Biochemist: The target is a DUF3597 family protein from an unclassified Erythrobacter.

Its sequence is: MSTFTAITRAIFGDDHTTAPPSAPPVEDPQLIDLENHFDSMPGADHLNWRTSVSDLLELLGVEHDPESRAALARELGATEWTGTPEDDAWLHARLMRGIEHNGARVPPEFTE

The starting minibinder is: SLSPAERRRRLFRKLLVVQAMVNEKARREGLSRAERRRMSRALMAIYERFVGRPARDGDEERFLRELLAVVEQ

The two are predicted to dock like this:
């Protein structure tokens, strides 16, 4: 199971069928409110998940060392990854877009 | 000219990059989680102040300069 599939199942349920980040946005009025959901998770008050991709991954129970982030970025379509701050910012935004496209209402500035 | 939503997104992208710089600095210098969190709160406060007011010419450059000043402390 891919890391991104594991992420979406952690958010939306074990029976969730994962759409890739490139898929069209979900048009469903029963969207999960991302901020309410993540702020309710264990440890959220100590993790800056809104702006730190490492903290976001930690909140979701996912490995977030540099090699793990590089592998996840490649899974999500990165063609060049060198681990710069710009790369981590890209990964954060790409994850948020993928989560949105799988059934969450996400603040526009996180994705678009 | 940029829409308010486009402006928020551009500023947020800079915030994300500088937050990643804070994370790397914290790891490199062994900063505590509390110290890293304090820096992250300072970054967010700057972001909220800029997006909470009408846009001005040169805001993106001033915004980045303020964010980087947090990292340089």
């Amino acid at each position: 199971m891919s890391t991104f599939t594991a992420i979406t199942r952690a958010i939306f349920g074990d029976d969730h069928t994962t759409a890739p980040p490139s898929a069209p946005p979900v048009e469903d009025p029963q969207l999960i409110d991302l901020e309410n959901h993540f702020d309710s998770m264990p440890g959220a008050d100590h993790l800056n998940w809104r702006t730190s991709v490492s903290d976001l991954l930690e909140l979701l129970g996912v490995e977030h060392d540099p090699e793990s982030r590089a592998a996840l970025a490649r899974e999500l379509g990165a063609t060049e990854w060198t681990g710069t701050p710009e790369d981590d910012a890209w990964l954060h935004a790409r994850l948020m877009r993928g989560i949105e496209h799988n059934g969450a209402r996400v603040p526009p500035e996180f994705t678009e | 000219s940029l829409s308010p939503a486009e402006r928020r997104r551009r500023l947020f992208r800079k915030l994300l990059v500088v937050q990643a710089m804070v994370n790397e600095k914290a790891r490199r210098e062994g900063l505590s989680r509390a110290e890293r969190r304090r820096m992250s709160r300072a970054l967010m406060a700057i972001y909220e102040r800029f997006v909470g007011r009408p846009a001005r010419d040169g805001d993106e450059e001033r915004f980045l300069r303020e964010l980087l000043a947090v990292v340089e402390q």

Structural biologist: Every structure and effect on binding here comes from computation, not measurement.

Biochemist: Does asparagine in place of the binder's Gln19 hurt binding?

Structural biologist: Yes, predicted binding falls sharply. Gln19, on the first helix, hydrogen-bonds to target Thr51 and rests against Thr51 and Ser52. Asparagine has the same amide but is one carbon shorter, so it may reach poorly in this setting, though the mutant cannot be placed reliably enough to tell. The starting design remains our template.

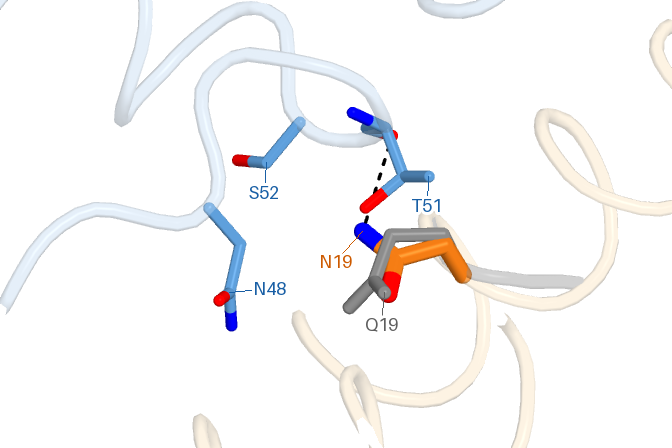
Asparagine in place of Gln19, near target Asn48, Thr51 and Ser52, with the old side chain gray, the new one orange and target residues blue. These views use one predicted model apiece and draw its polar contacts as dashes; the description keeps to bonds found in a majority of the models.

Biochemist: Is lysine in place of Arg36 an upgrade?

Structural biologist: No, a predicted downgrade. Both side chains form a salt bridge from the second helix to target Asp55. The contacts don't explain the difference, although arginine's broader charged group may hold a carboxylate better.

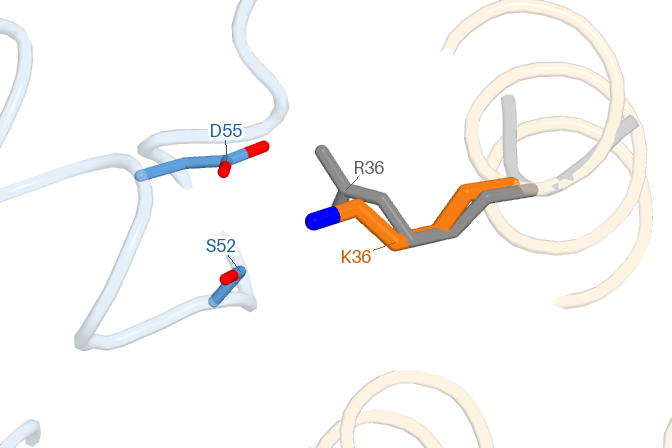
Lysine in place of Arg36, with target Ser52 and Asp55.

Biochemist: In what direction, if any, would proline in place of Arg13 move binding?

Structural biologist: Steeply downward, in the prediction. Arg13 only grazes target Glu112, but it sits within the first helix. Proline lacks the backbone hydrogen that a helix needs, so it probably distorts the binding surface. No dependable bound arrangement emerges.

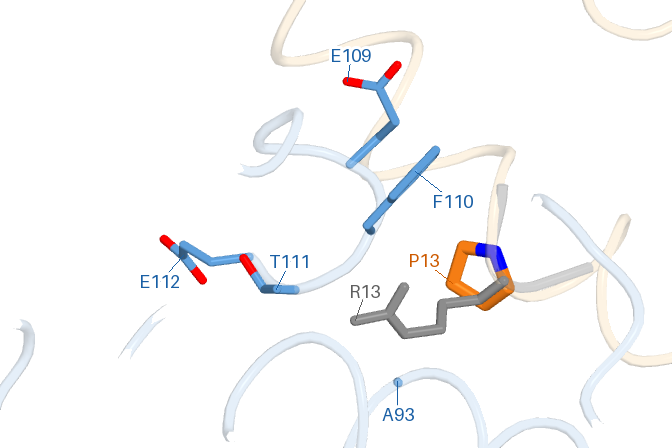
Proline in place of Arg13, laid onto the template's pose, with target Ala93 and Glu109 through Glu112.

Biochemist: Does glutamine in place of that same Arg13 hurt?

Structural biologist: Yes, modelled binding suffers greatly. Glutamine suits a helix and brushes target Ala89 and Glu112, so these faint contacts offer little explanation. Both swaps here remove a positive charge, which suggests that Arg13 helps attract the target's acidic C-terminal end.

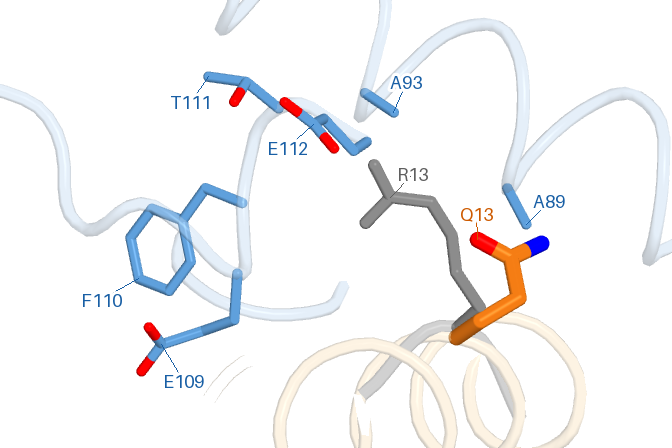
Glutamine in place of Arg13, with target residues including Ala89, Glu109 and Glu112.

Biochemist: Is tryptophan in place of Met21 an upgrade?

Structural biologist: No, it is computed to be a large downgrade. Either residue lies against target Pro85 from the first helix. Perhaps flexible methionine adapts to the proline ring more easily than a bulky, rigid indole can.

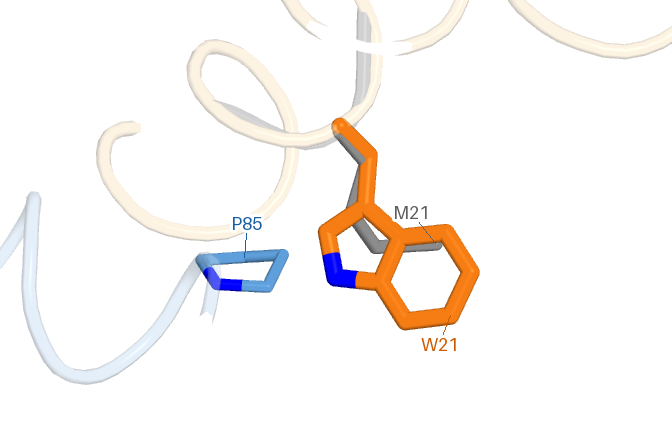
Tryptophan in place of Met21, with target Pro85.

Biochemist: Which way, if any, does tyrosine in place of Leu16 move binding?

Structural biologist: Far downward, by prediction. Leu16, midway along the first helix, nestles among target Thr51, Ala89 and His92. The mutant's placement is uncertain, but a larger ring with a polar tip plausibly overfills that space.

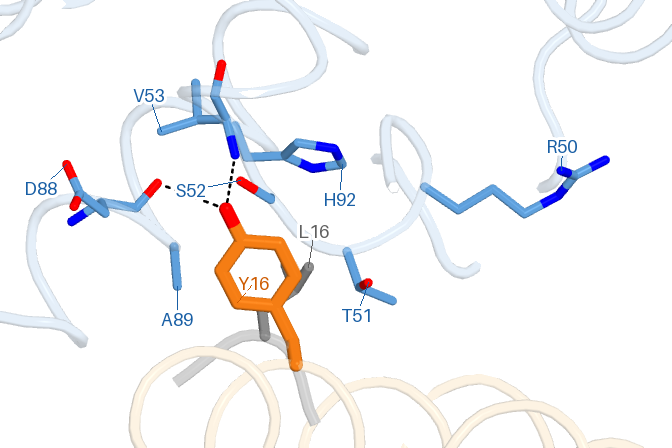
Tyrosine in place of Leu16, with target residues including Thr51, Ala89 and His92.

Biochemist: Does aspartate in place of Asn23 hurt binding?

Structural biologist: No, it is predicted to help. This first-helix position hydrogen-bonds to target Ser52 before and after. Aspartate has nearly the same shape, and its charged carboxylate may accept the serine's hydrogen bond more strongly. The Asp23 mutant becomes the template.

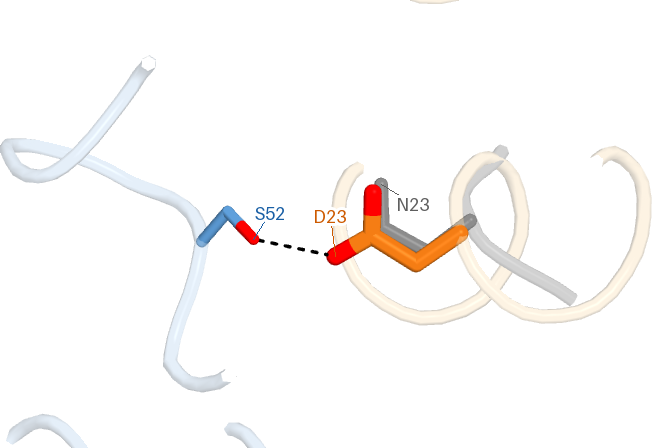
Aspartate in place of Asn23, with target Ser52.

Biochemist: Is tyrosine in place of Phe12, together with asparagine in place of Gln19, an upgrade?

Structural biologist: Yes, a predicted upgrade. On the first helix, Phe12 lies against target Thr51, Glu109 and Phe110. Tyrosine keeps the latter two and adds a hydrogen bond to the backbone of target Arg50. Asn19 hydrogen-bonds to target Asn48 and to both the side chain and backbone of Thr51, while binder Ser40 loses its hold on Asn48.

Asn19 fares badly alone in the starting design, so its value seems to depend on its neighbours, possibly Tyr12 or Asp23. Neither new swap can take sole credit, and both join the template.

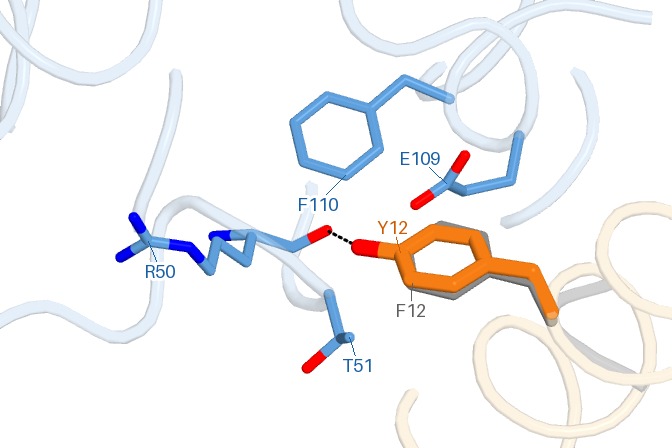
Tyrosine in place of Phe12, with target Arg50, Thr51, Glu109 and Phe110.

Biochemist: In what direction, if any, does binding move with phenylalanine in place of both Tyr12 and Arg36?

Structural biologist: Sharply downward, as modelled. Phe12 regains target Thr51 but has no hydroxyl for the Arg50 backbone. Phe36 leans on target Ser52, giving up the Asp55 salt bridge. Elsewhere, binder Asn19 loses its bond to Asn48, and binder Asp23 switches from Ser52 to Ser54. New links from binder Arg33 to Asp55 and binder Arg37 to the His46 backbone apparently fail to compensate.

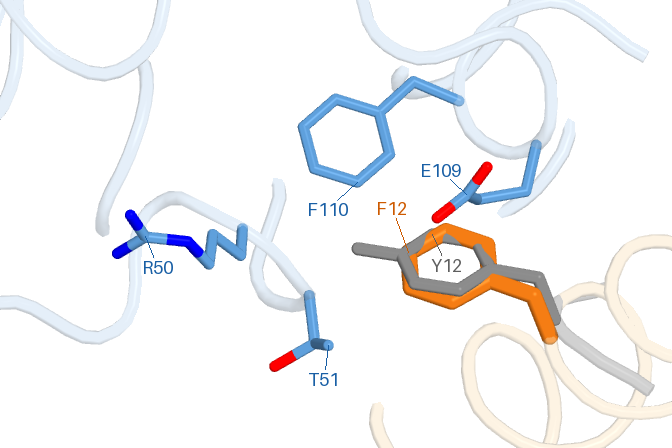
Phenylalanine in place of Tyr12, with target Arg50, Thr51, Glu109 and Phe110.

Biochemist: Does glutamate in place of Leu16, with tyrosine in place of Asn19, hurt?

Structural biologist: Yes, expected binding is much weaker, with no trustworthy bound structure. Glutamate puts a charge where leucine fits against target Thr51, Ala89 and His92. Tyrosine replaces the compact amide bonded to target Asn48 and Thr51. Either could be damaging.

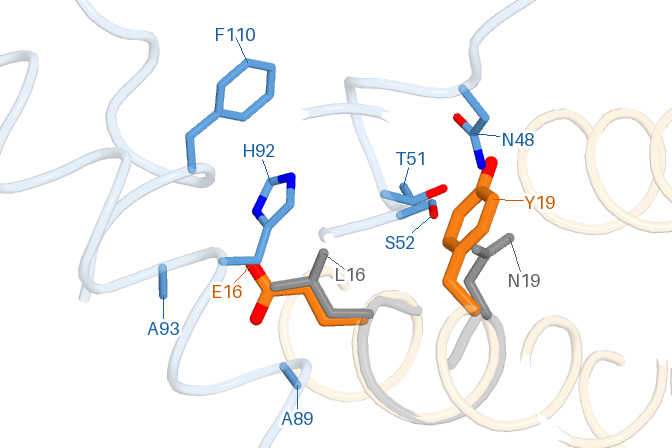
Glutamate in place of Leu16 and tyrosine in place of Asn19, laid onto the template's pose, with target residues including Asn48, Thr51, Ala89 and His92.

Biochemist: Is serine in place of Tyr12 an upgrade?

Structural biologist: No, a severe downgrade in the prediction, which leaves the binder's position unsettled. Serine keeps a hydroxyl but is presumably too short to reach the target's Arg50 backbone, and it has no ring to lay against Glu109 and Phe110.

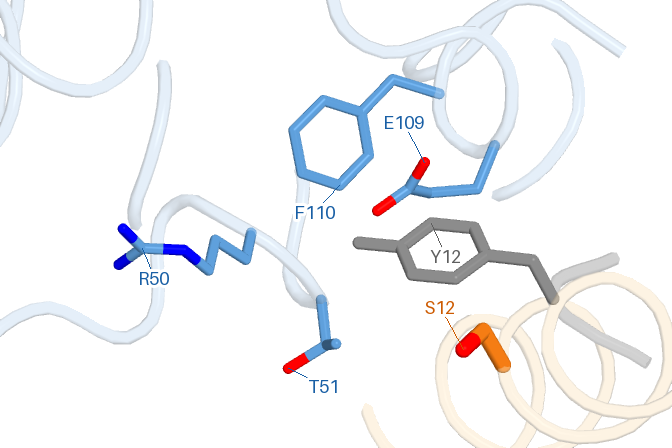
Serine in place of Tyr12, with target Arg50, Thr51, Glu109 and Phe110.

Biochemist: Where, if anywhere, do leucine in place of Tyr12 and valine in place of Arg36 take binding?

Structural biologist: A long way down, as computed. Leucine still meets target Glu109 and Phe110 but cannot make the Arg50 hydrogen bond. Valine forfeits the bridge to target Asp55 and only skims Asn48. Binder Arg33 again picks up Asp55, and binder Asn19 again loses its Asn48 bond. The lost polar contacts probably matter, but the two swaps' shares can't be separated.

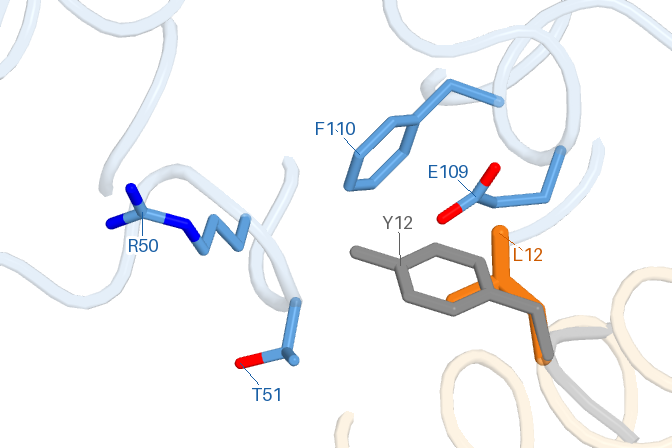
Leucine in place of Tyr12, with target Arg50, Thr51, Glu109 and Phe110.

Biochemist: Does asparagine in place of Arg9 hurt binding?

Structural biologist: Yes, it lowers predicted binding. Arg9, early in the first helix, lies against target Glu109 and Glu112. Asparagine keeps both contacts and even adds a hydrogen bond to Glu112. Beside two glutamates, a positive charge may be worth more than that bond.

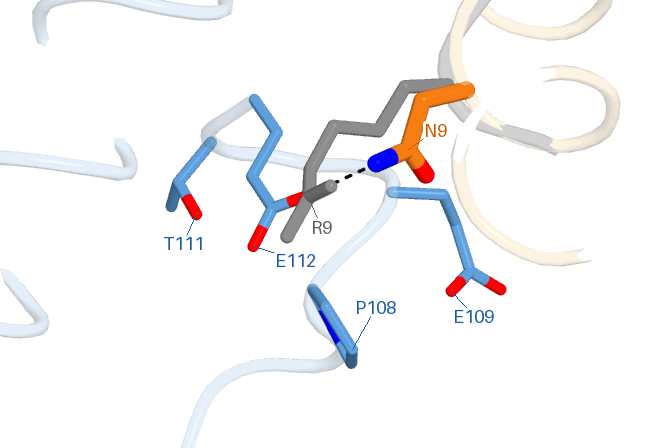
Asparagine in place of Arg9, with target Pro108, Glu109, Thr111 and Glu112.

Biochemist: Is lysine in place of Glu24, plus serine in place of Tyr47, an upgrade?

Structural biologist: No, a major predicted downgrade. Glu24, on the first helix, hardly reaches target Pro85, whereas lysine rests on it and hydrogen-bonds to the Gly83 backbone. On the second helix, Tyr47 grazes target Glu109, while serine makes no lasting contact. Binder Asn19 also loses a hydrogen bond to Thr51. The tyrosine ring might brace the binder's own helices, but this pair doesn't establish that.

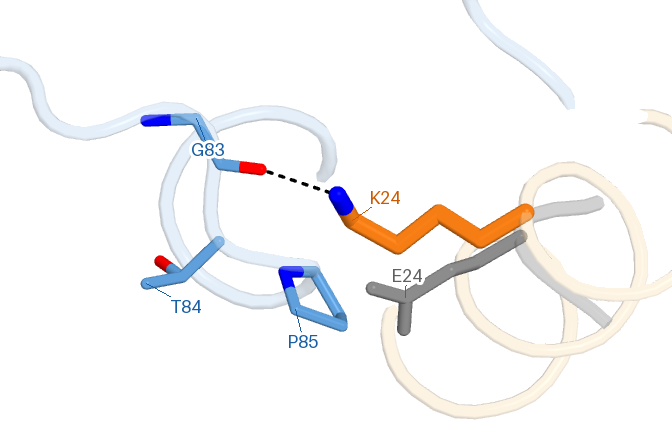
Lysine in place of Glu24, with target Gly83, Thr84 and Pro85.

Biochemist: In what direction, if any, would glutamine in place of Asp23 and serine in place of Arg33 move binding?

Structural biologist: Strongly downward, in the prediction. In the template, Asp23 hydrogen-bonds to target Ser52, and Arg33 on the second helix forms a salt bridge with target Glu58. Glutamine is longer and neutral, and serine cannot make that bridge. Both attachments may suffer, though the mutant's docking is too uncertain to show it.

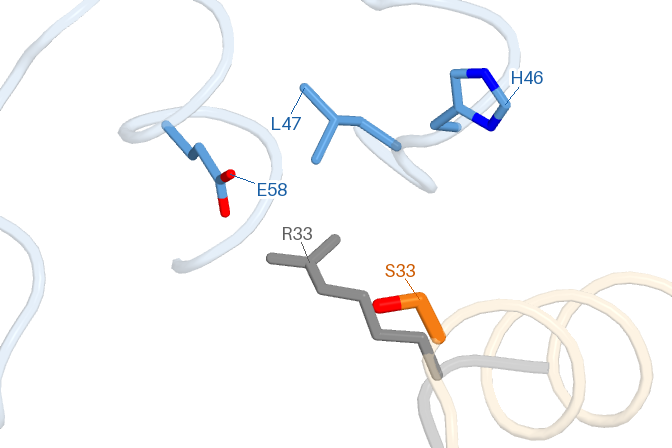
Serine in place of Arg33, with target His46, Leu47 and Glu58.

Biochemist: Does tyrosine in place of Met21 hurt?

Structural biologist: Yes, modelled binding weakens. Tyrosine keeps methionine's contact with target Pro85 and adds packing and a hydrogen bond with Glu86, while binder Arg9 gains target Pro108. Those gains don't explain the decline. Taken with the tryptophan mutant, it suggests that large aromatic rings suit this position poorly.

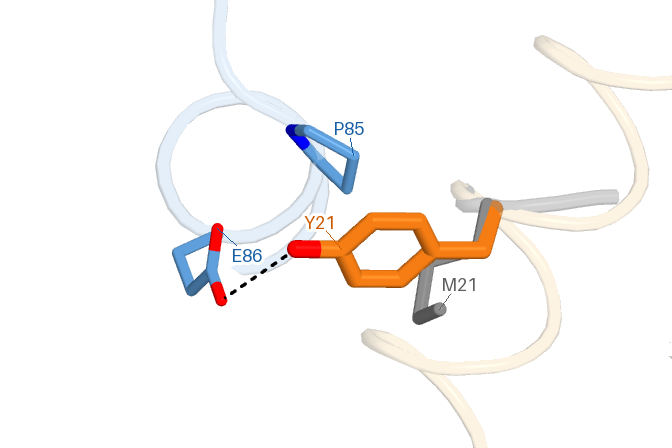
Tyrosine in place of Met21, with target Pro85 and Glu86.

Biochemist: Is arginine in place of Glu24 an upgrade?

Structural biologist: No, more of a sidegrade, with predicted binding about the same. Where glutamate scarcely meets target Pro85, arginine settles against it and bonds to the Gly83 backbone. Binder Arg9 also bonds to the target's Pro108 backbone. Such bonds may merely replace ones made with water, and the template keeps Glu24. Since lysine makes similar contacts, suspicion for that earlier pair's decline leans toward Ser47.

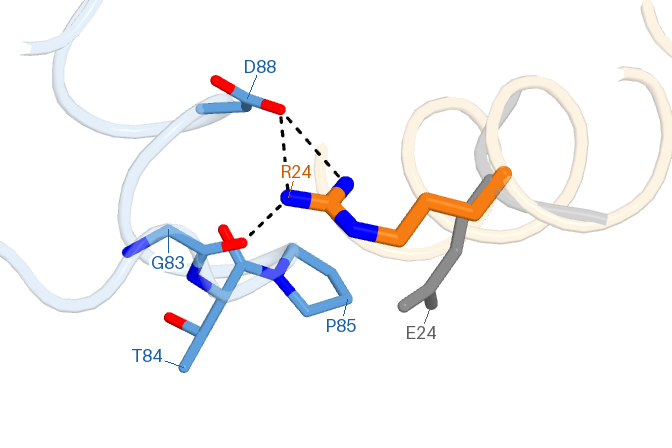
Arginine in place of Glu24, with target Gly83, Thr84, Pro85 and Asp88.

Biochemist: Which way, if any, do alanine in place of Val17 and aspartate in place of Glu24 move binding?

Structural biologist: Far downward, as computed, leaving no convincing bound arrangement. Val17, on the first helix, sits against target Pro85 and Glu86, while Glu24 is only at the edge of Pro85. Both swaps shorten a side chain. Losing valine's nonpolar surface is a plausible cause, but neither swap appears alone.

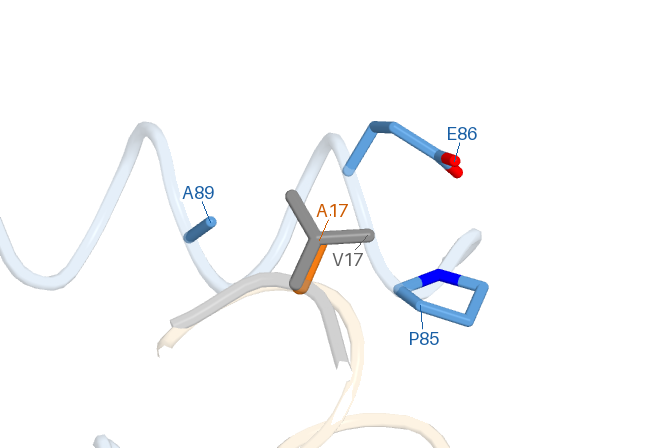
Alanine in place of Val17, with target Pro85, Glu86 and Ala89.

Biochemist: Which design comes out best overall?

Structural biologist: The template carrying tyrosine in place of Phe12, asparagine in place of Gln19 and aspartate in place of Asn23. Its predicted binding is far better than the starting design's, and its interface is modelled with confidence.

Its sequence is: SLSPAERRRRLYRKLLVVNAMVDEKARREGLSRAERRRMSRALMAIYERFVGRPARDGDEERFLRELLAVVEQ

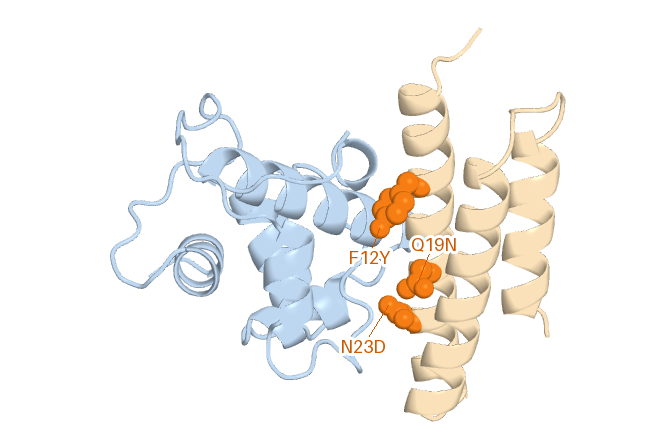
The whole final complex, with the target pale blue, the binder pale orange and the side chains that differ from the start as orange spheres.

Biochemist: So what does this target want from a binder?

Structural biologist: The predictions favor a first helix with moderately sized nonpolar side chains: Leu15 and Leu16 at target Thr51, with Leu16 also meeting Ala89 and His92, and Val17, Ala20 and Met21 around target Pro85. Alongside these they favor well-placed hydrogen bonds, from Asp23 to target Ser52 and, as a pair, from Tyr12 to the target's Arg50 backbone and Asn19 to its Asn48 and Thr51. They also favor arginines facing the target's acids, with Arg9 and Arg13 toward Glu112, Arg33 at Glu58 and Arg36 at Asp55, where even lysine falls short.

They disfavor large aromatics at binder positions 16 and 21, proline at 13, serine at 12, and loss of the positive charge at 9 or 13. Extra contacts alone are a poor guide, since new hydrogen bonds at positions 9, 21 and 24 bring no predicted gain.